Mutating a nanobody against a bacterial ferredoxin

Our target is a bacterial ferredoxin, with this sequence: MPHVVTEKCIKCKYTECVESCPVSCFHEGQNMVVIDPDTCIDCGVCETTCPIGACVADSDPQAAAFADLNREYAAKWPSISSKKAPFDDADAWKDVPNKAKDHFSPEPGEGA

Our binder is a nanobody of 118 residues, and it starts out as: QVQLQESGGGLVQAGGSLRLSCAASAANFSGYYMGWYRQAPGKERAAAAAAYRDKPVIAADSVKGRFTISRDNAKNTVYLQMNSLKPEDTAVYYCAAADVETKSPDYWGQGTQVTVSS

Structure prediction before any mutation:
Amino acid sequence: MPHVVTEKCIKCKYTECVESCPVSCFHEGQNMVVIDPDTCIDCGVCETTCPIGACVADSDPQAAAFADLNREYAAKWPSISSKKAPFDDADAWKDVPNKAKDHFSPEPGEGA
Amino acid sequence: QVQLQESGGGLVQAGGSLRLSCAASAANFSGYYMGWYRQAPGKERAAAAAAYRDKPVIAADSVKGRFTISRDNAKNTVYLQMNSLKPEDTAVYYCAAADVETKSPDYWGQGTQVTVSS
Repeated sequence: MPHVVTEKCIKCKYTECVESCPVSCFHEGQNMVVIDPDTCIDCGVCETTCPIGACVADSDPQAAAFADLNREYAAKWPSISSKKAPFDDADAWKDVPNKAKDHFSPEPGEGA
Repeated sequence: QVQLQESGGGLVQAGGSLRLSCAASAANFSGYYMGWYRQAPGKERAAAAAAYRDKPVIAADSVKGRFTISRDNAKNTVYLQMNSLKPEDTAVYYCAAADVETKSPDYWGQGTQVTVSS
């Protein structure tokens, strides 16, 4: 089962996972990234590389809540394969609760 | 299916080096994702390094600059060169493979113990 990006990524976008993905399965939204579940090989590299634990295995209790979001937006958002700088205030947002409800943006990022 | 055999583990003093090898019995080895994972005592198994096609990846920040992954498709073998070893690198190291196109289940080796003494 593929890995899933949780709401912890929203307004942070550290993108260490993007650079480390061997199959480049990430897609970029305006304020988070998501995993394309059809490309992901479940290797777990992104889970290890993310500094805030935003990428989780499907066995993690958080994964079910965000699996559909990842699939939907991977189909809509452009691919991203190169690391980008996190948001300037990412550290202030990393532990904010309910970001999917309160802060999710459906808008695409630039990709690339 | 695919069988994986690790070798090269052992006991080494801190600052030393080891080279792990993983030989794979696969007809289309070049199409496989190959990964090295490690499980330290009391910890969950985590990715250390990975290689797919020409893209090597070092997953754990703590080993960046010290570990290097490479593969030899002619020999169906992937290597993990581990330099400047620290006691914290002590773990069982596992080789894993997956066929990216079919998204086949992960194949795992039996593991090889690496012990780094202070």

The site on the target is mostly loop, running from C21 to S24 and across D38 and C40 to G44, with S20, V45, T48 and T49 in helices. We number residues sequentially along each chain, without an antibody numbering scheme. Every structure and binding effect here is a model prediction, and experiments might show something different.

In the starting design, the binder's Y33, in CDR1, lies against the target's P22, I41 and C43. From the framework, Y37 touches target C43 and hydrogen bonds to its backbone, while A47 meets V45. In CDR2, Y52 covers target P22 and V23, K55 hydrogen bonds to the backbone of C21, V57 rests on S20, and A59 sits against T48. From CDR3, V100 reaches target V23 and I41. Each mutation is made in the binder and judged against the best design so far, which we call the working design.

We begin with A98->I, in CDR3, which gives a large predicted loss. The alanine has no lasting contact with the target, yet with isoleucine the binder cannot be placed reliably. No lost contact explains this, though a branched side chain may crowd its neighbors. We keep the starting design.

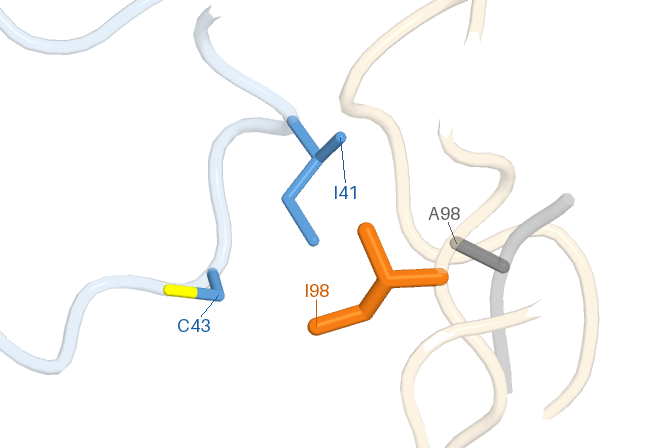
A98->I overlaid on the earlier pose near target I41 and C43, with the old side chain in gray, the new one in orange and target residues in blue. Here and below, any dashes link polar atoms that lie close in one sampled model; the text follows the consensus of the predictions, so the two can differ.

Next comes V57->I, in CDR2, and it is computed to be favorable. Valine touches target S20; isoleucine keeps that contact and also reaches P22. Elsewhere, the binder's A47 gains a backbone hydrogen bond to target T48. The extra carbon plausibly fills a little space beside the nonpolar proline ring. This becomes the working design.

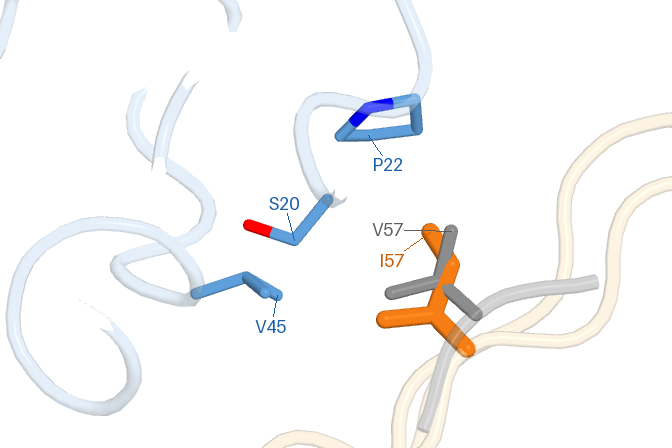
V57->I with target S20, P22 and V45.

With K103->R, in CDR3, we get a large predicted loss. In the working design this lysine hydrogen bonds to the backbone of target D38, and with arginine the pose becomes uncertain. The positive charge is preserved, so charge alone seems insufficient, and the broad, flat tip of arginine may fit poorly here. Lysine stays.

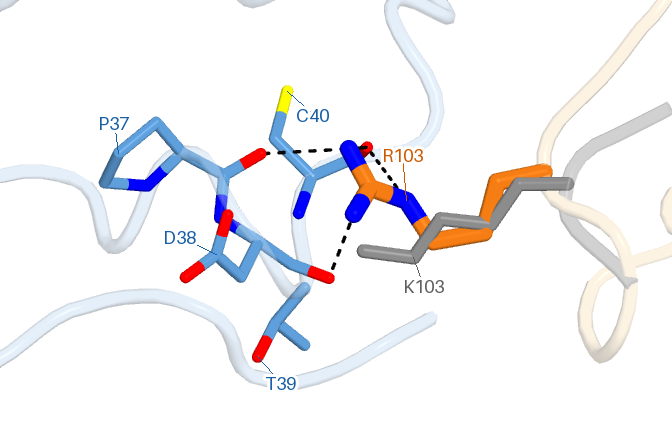
K103->R with target P37, D38, T39 and C40.

Now A98->I is made in the design carrying I57, and it is computed to be strongly unfavorable. As before, the alanine has no regular partner on the target, and the variant has no dependable pose. The change in CDR2 has not made this substitution acceptable.

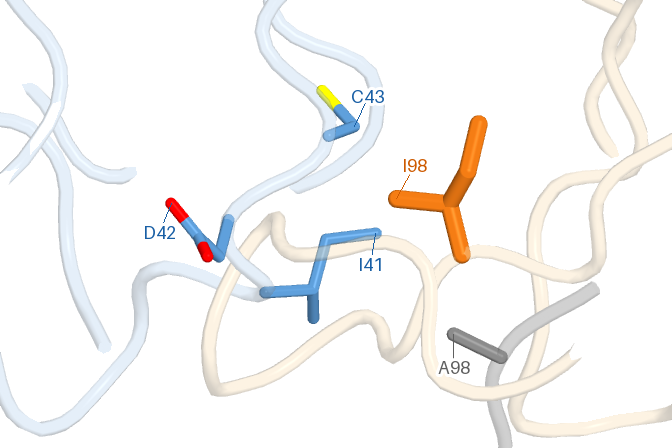
A98->I overlaid on the earlier pose near target I41, D42 and C43.

Turning to CDR1, Y33->L brings a large predicted loss. The tyrosine spans target P22, I41 and C43, bridging both loops of the site, whereas the leucine variant finds no convincing position. Leucine is hydrophobic too, but it probably lacks the reach and flat face to cover that patch. We keep tyrosine.

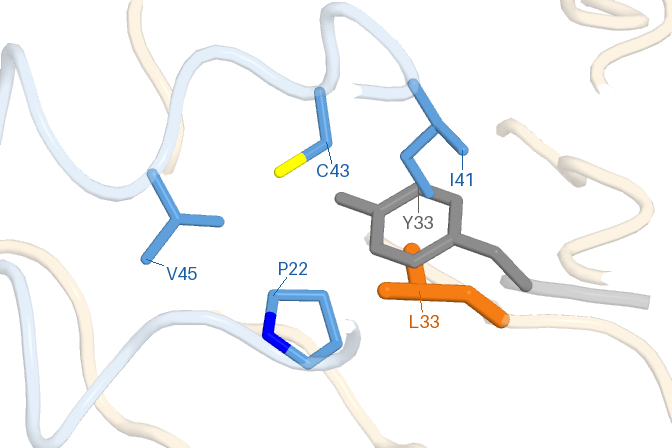
Y33->L with target P22, I41, C43 and V45.

Back in CDR3, V100->W is computed to be highly unfavorable. Valine sits against target V23 and I41, a match of small and medium aliphatic groups. With tryptophan, the arrangement of the complex is in doubt. A reasonable inference is that its double ring is too bulky for this spot, and the mutation is dropped.

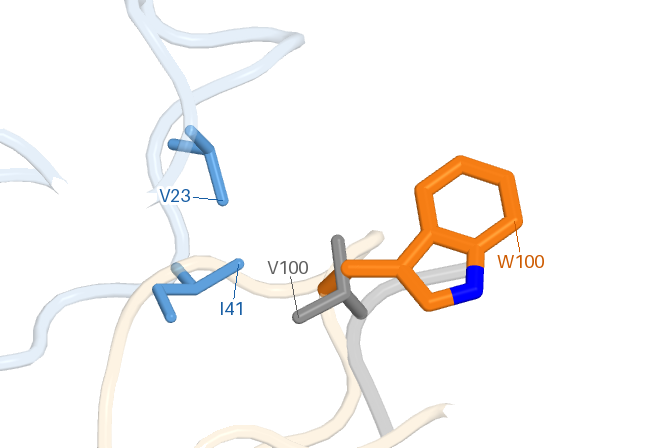
V100->W overlaid on the earlier pose beside target V23 and I41.

For K103->N, the result is a large predicted loss. Asparagine can donate a hydrogen bond, but it is neutral and much shorter than the lysine that reaches the backbone of target D38, and no reliable pose emerges. Taken with the arginine result, this suggests that the position needs lysine's particular combination of length, flexibility and a compact charged tip.

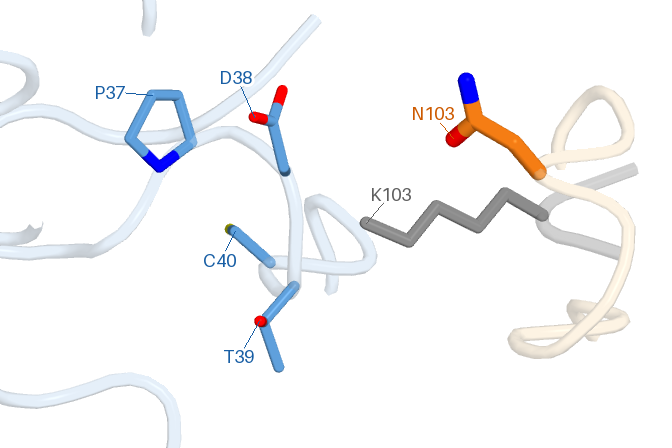
K103->N overlaid on the earlier pose near target P37, D38, T39 and C40.

At position 57, I57->F is computed to be very unfavorable. Isoleucine lies against target S20 and P22, while the phenylalanine variant cannot be positioned with any certainty. Although the small step up from valine helped, a rigid aromatic ring seems to be more than this space accepts. Isoleucine remains.

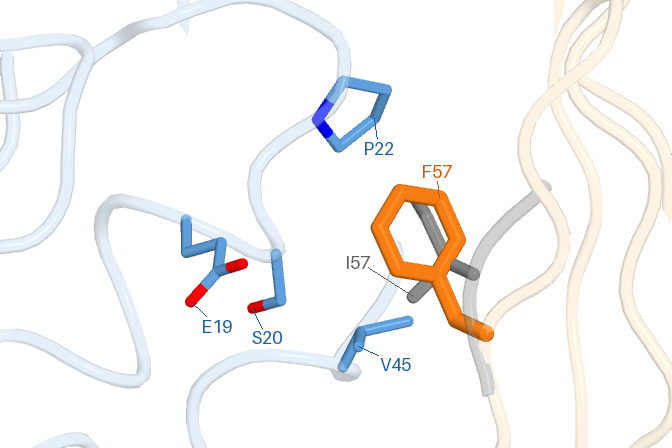
I57->F with target E19, S20, P22 and V45.

At the same position, I57->E produces a large predicted loss. It replaces the nonpolar group touching target S20 and P22 with a negative charge, and the pose is again unresolved. Burying a carboxylate is costly, and the nearby target E19 may repel it. Together, the variants point to a modest aliphatic side chain here.

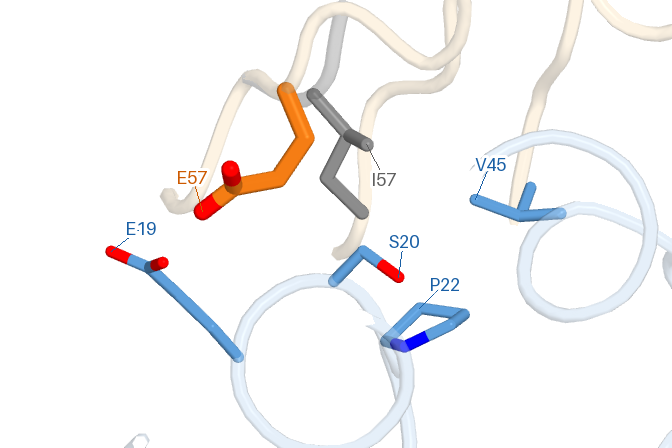
I57->E overlaid on the earlier pose near target E19, S20, P22 and V45.

A little further along CDR2, A59->G is computed to be strongly unfavorable. Alanine's methyl group rests on target T48, whereas glycine only grazes V45, T48 and T49. The backbone hydrogen bond between binder A47 and target T48 also disappears. That one methyl may help seat the binder against this helix, and glycine may also loosen the backbone. We retain alanine.

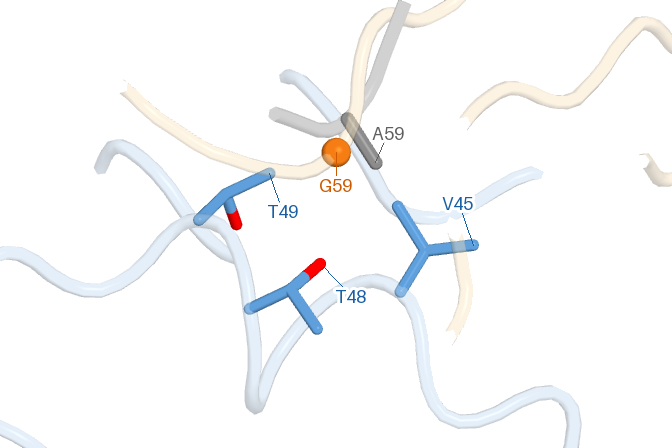
A59->G with target V45, T48 and T49.

Also in CDR2, P56->L yields a predicted gain. Neither proline nor leucine makes a persistent contact with the target. What changes is the neighboring K55, which now leans on target P22 and gives up a hydrogen bond it had been making to the backbone of E19. The effect therefore looks indirect: removing proline's constraint may let the loop settle differently. The working design now carries L56 and I57.

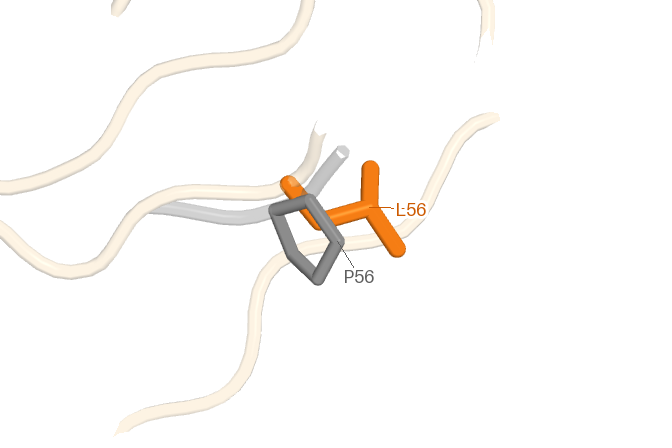
P56->L, with no target residue close enough to be drawn.

On this background, A98->I comes out as a large predicted loss. Alanine still lacks a stable target contact, and isoleucine still leaves the complex poorly defined. With the same result in three backgrounds, the difficulty probably belongs to the substitution itself, though the contacts do not tell us why.

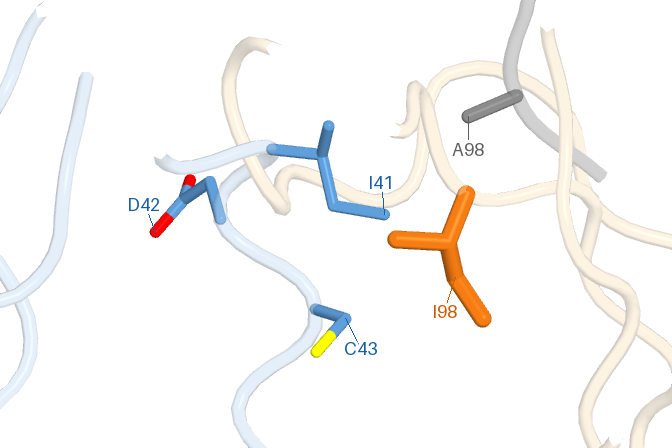
A98->I overlaid on the earlier pose, with target I41, D42 and C43.

Then we have K55->I, in CDR2, computed to be highly unfavorable. The lysine does two jobs, hydrogen bonding to the backbone of target C21 and lying against P22. Isoleucine offers nonpolar surface but no side-chain donor, and the variant has no trustworthy pose. The polar tip, or lysine's long reach, seems to matter, so we keep it.

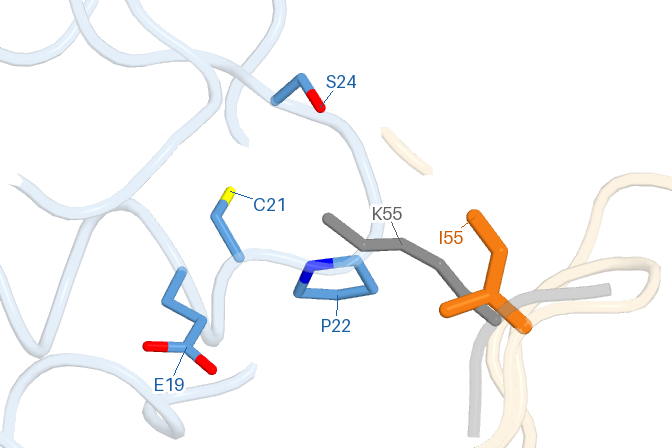
K55->I overlaid on the earlier pose near target E19, C21, P22 and S24.

Returning to CDR1, Y33->F leaves predicted binding essentially unchanged. Phenylalanine touches target P22, I41 and C43, just as tyrosine does. Since the two differ only by a hydroxyl, we can infer that the ring does the work and the hydroxyl adds little. With no clear advantage, the working design keeps tyrosine.

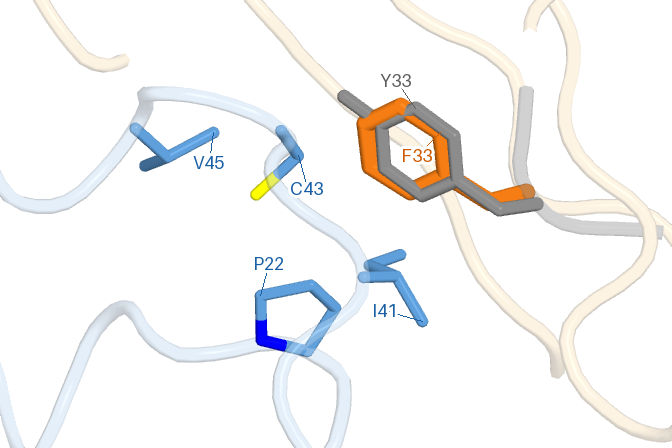
Y33->F with target P22, I41, C43 and V45.

In CDR2, Y52->R leads to a large predicted loss. The tyrosine covers target P22 and V23, both nonpolar, and with arginine the binder's placement becomes unreliable. A flexible, charged side chain is probably a poor substitute for a ring on this surface, so tyrosine stays.

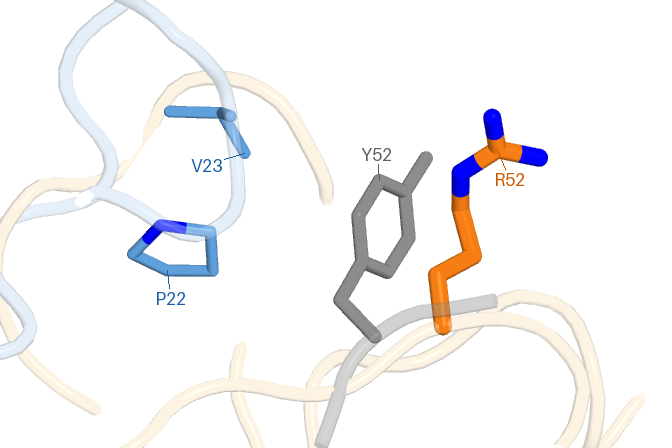
Y52->R overlaid on the earlier pose beside target P22 and V23.

In CDR3, P105->L is computed to be favorable. Proline has no sustained contact with the target, and leucine only brushes I41, D42 and C43. Meanwhile, the binder's K103 comes to rest against target D38. Leucine's own contacts are so light that the gain may owe more to an adjustment of the loop. L105 joins L56 and I57 in the working design.

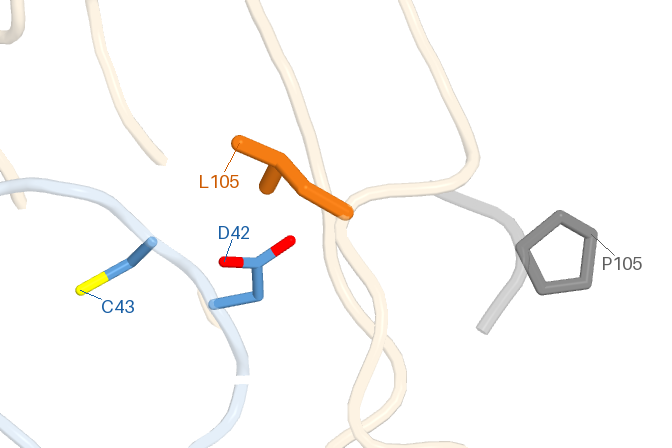
P105->L with target D42 and C43, the earlier binder overlaid on the new pose.

With Y33->W, in CDR1, we see a large predicted loss. Tryptophan keeps target P22 and C43 but trades I41 for V45. The binder's K103 picks up contacts with target T39 and I41, yet Y52 loses V23, and K55 loses both P22 and its hydrogen bond to the C21 backbone. The larger ring seems to displace CDR2 from its part of the site. Alongside leucine and phenylalanine, this argues for a single aromatic ring, and we keep tyrosine.

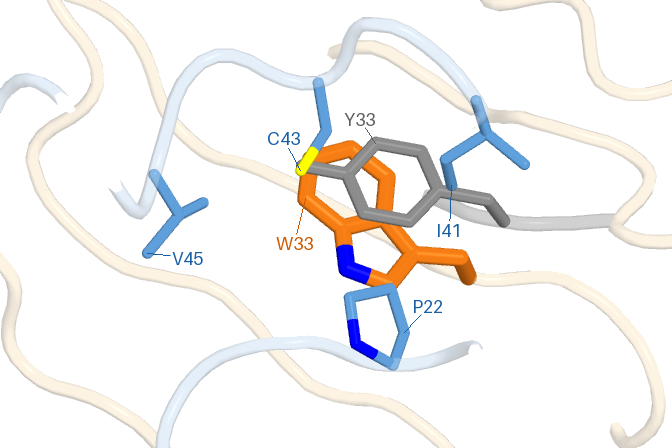
Y33->W with target P22, I41, C43 and V45.

The best design overall is therefore P56->L + V57->I + P105->L. It shows a large predicted gain over the start, and its interface is modeled with confidence. In that model, K55 also hydrogen bonds to target S24, and V100 retains I41 but no longer has a steady contact with V23.

Here is its sequence: QVQLQESGGGLVQAGGSLRLSCAASAANFSGYYMGWYRQAPGKERAAAAAAYRDKLIIAADSVKGRFTISRDNAKNTVYLQMNSLKPEDTAVYYCAAADVETKSLDYWGQGTQVTVSS

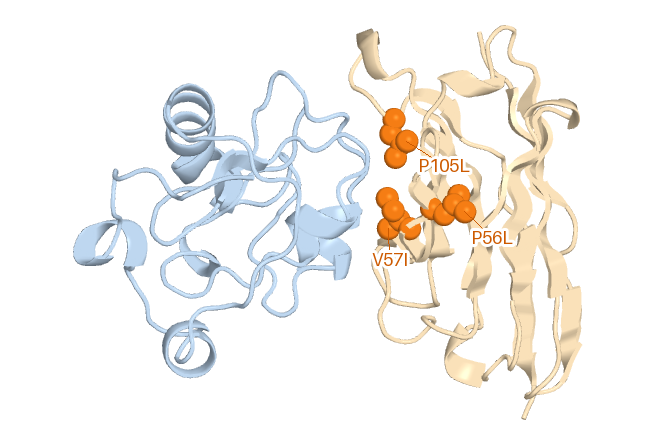
The whole final complex, with the target in pale blue, the binder in pale orange and the side chains changed by P56->L + V57->I + P105->L as orange spheres.

So what does this ferredoxin want from a binder? The predictions favor closely fitted nonpolar side chains over target P22, V23, I41 and C43. On the binder, that means tyrosine or phenylalanine at 33, tyrosine at 52, isoleucine at 57 and a compact valine at 100, with alanine at 59 against target T48. They also favor lysines at 55 and 103, which hydrogen bond to the target backbone at C21 and D38. Framework residues Y37 and A47 contribute contacts with target C43, V45 and T48, although neither is varied here. At 56 and 105, leucine is preferred to proline, probably in part through its effect on those neighboring lysines.

The predictions disfavor extra bulk, as with tryptophan at 33 or 100, phenylalanine at 57 and isoleucine at 98. They also go against putting a charge on the nonpolar patch, as with arginine at 52 or glutamate at 57, and against removing the ring at 33 or the methyl at 59. For the two lysines, none of the replacements tried is predicted to work, not even arginine at 103.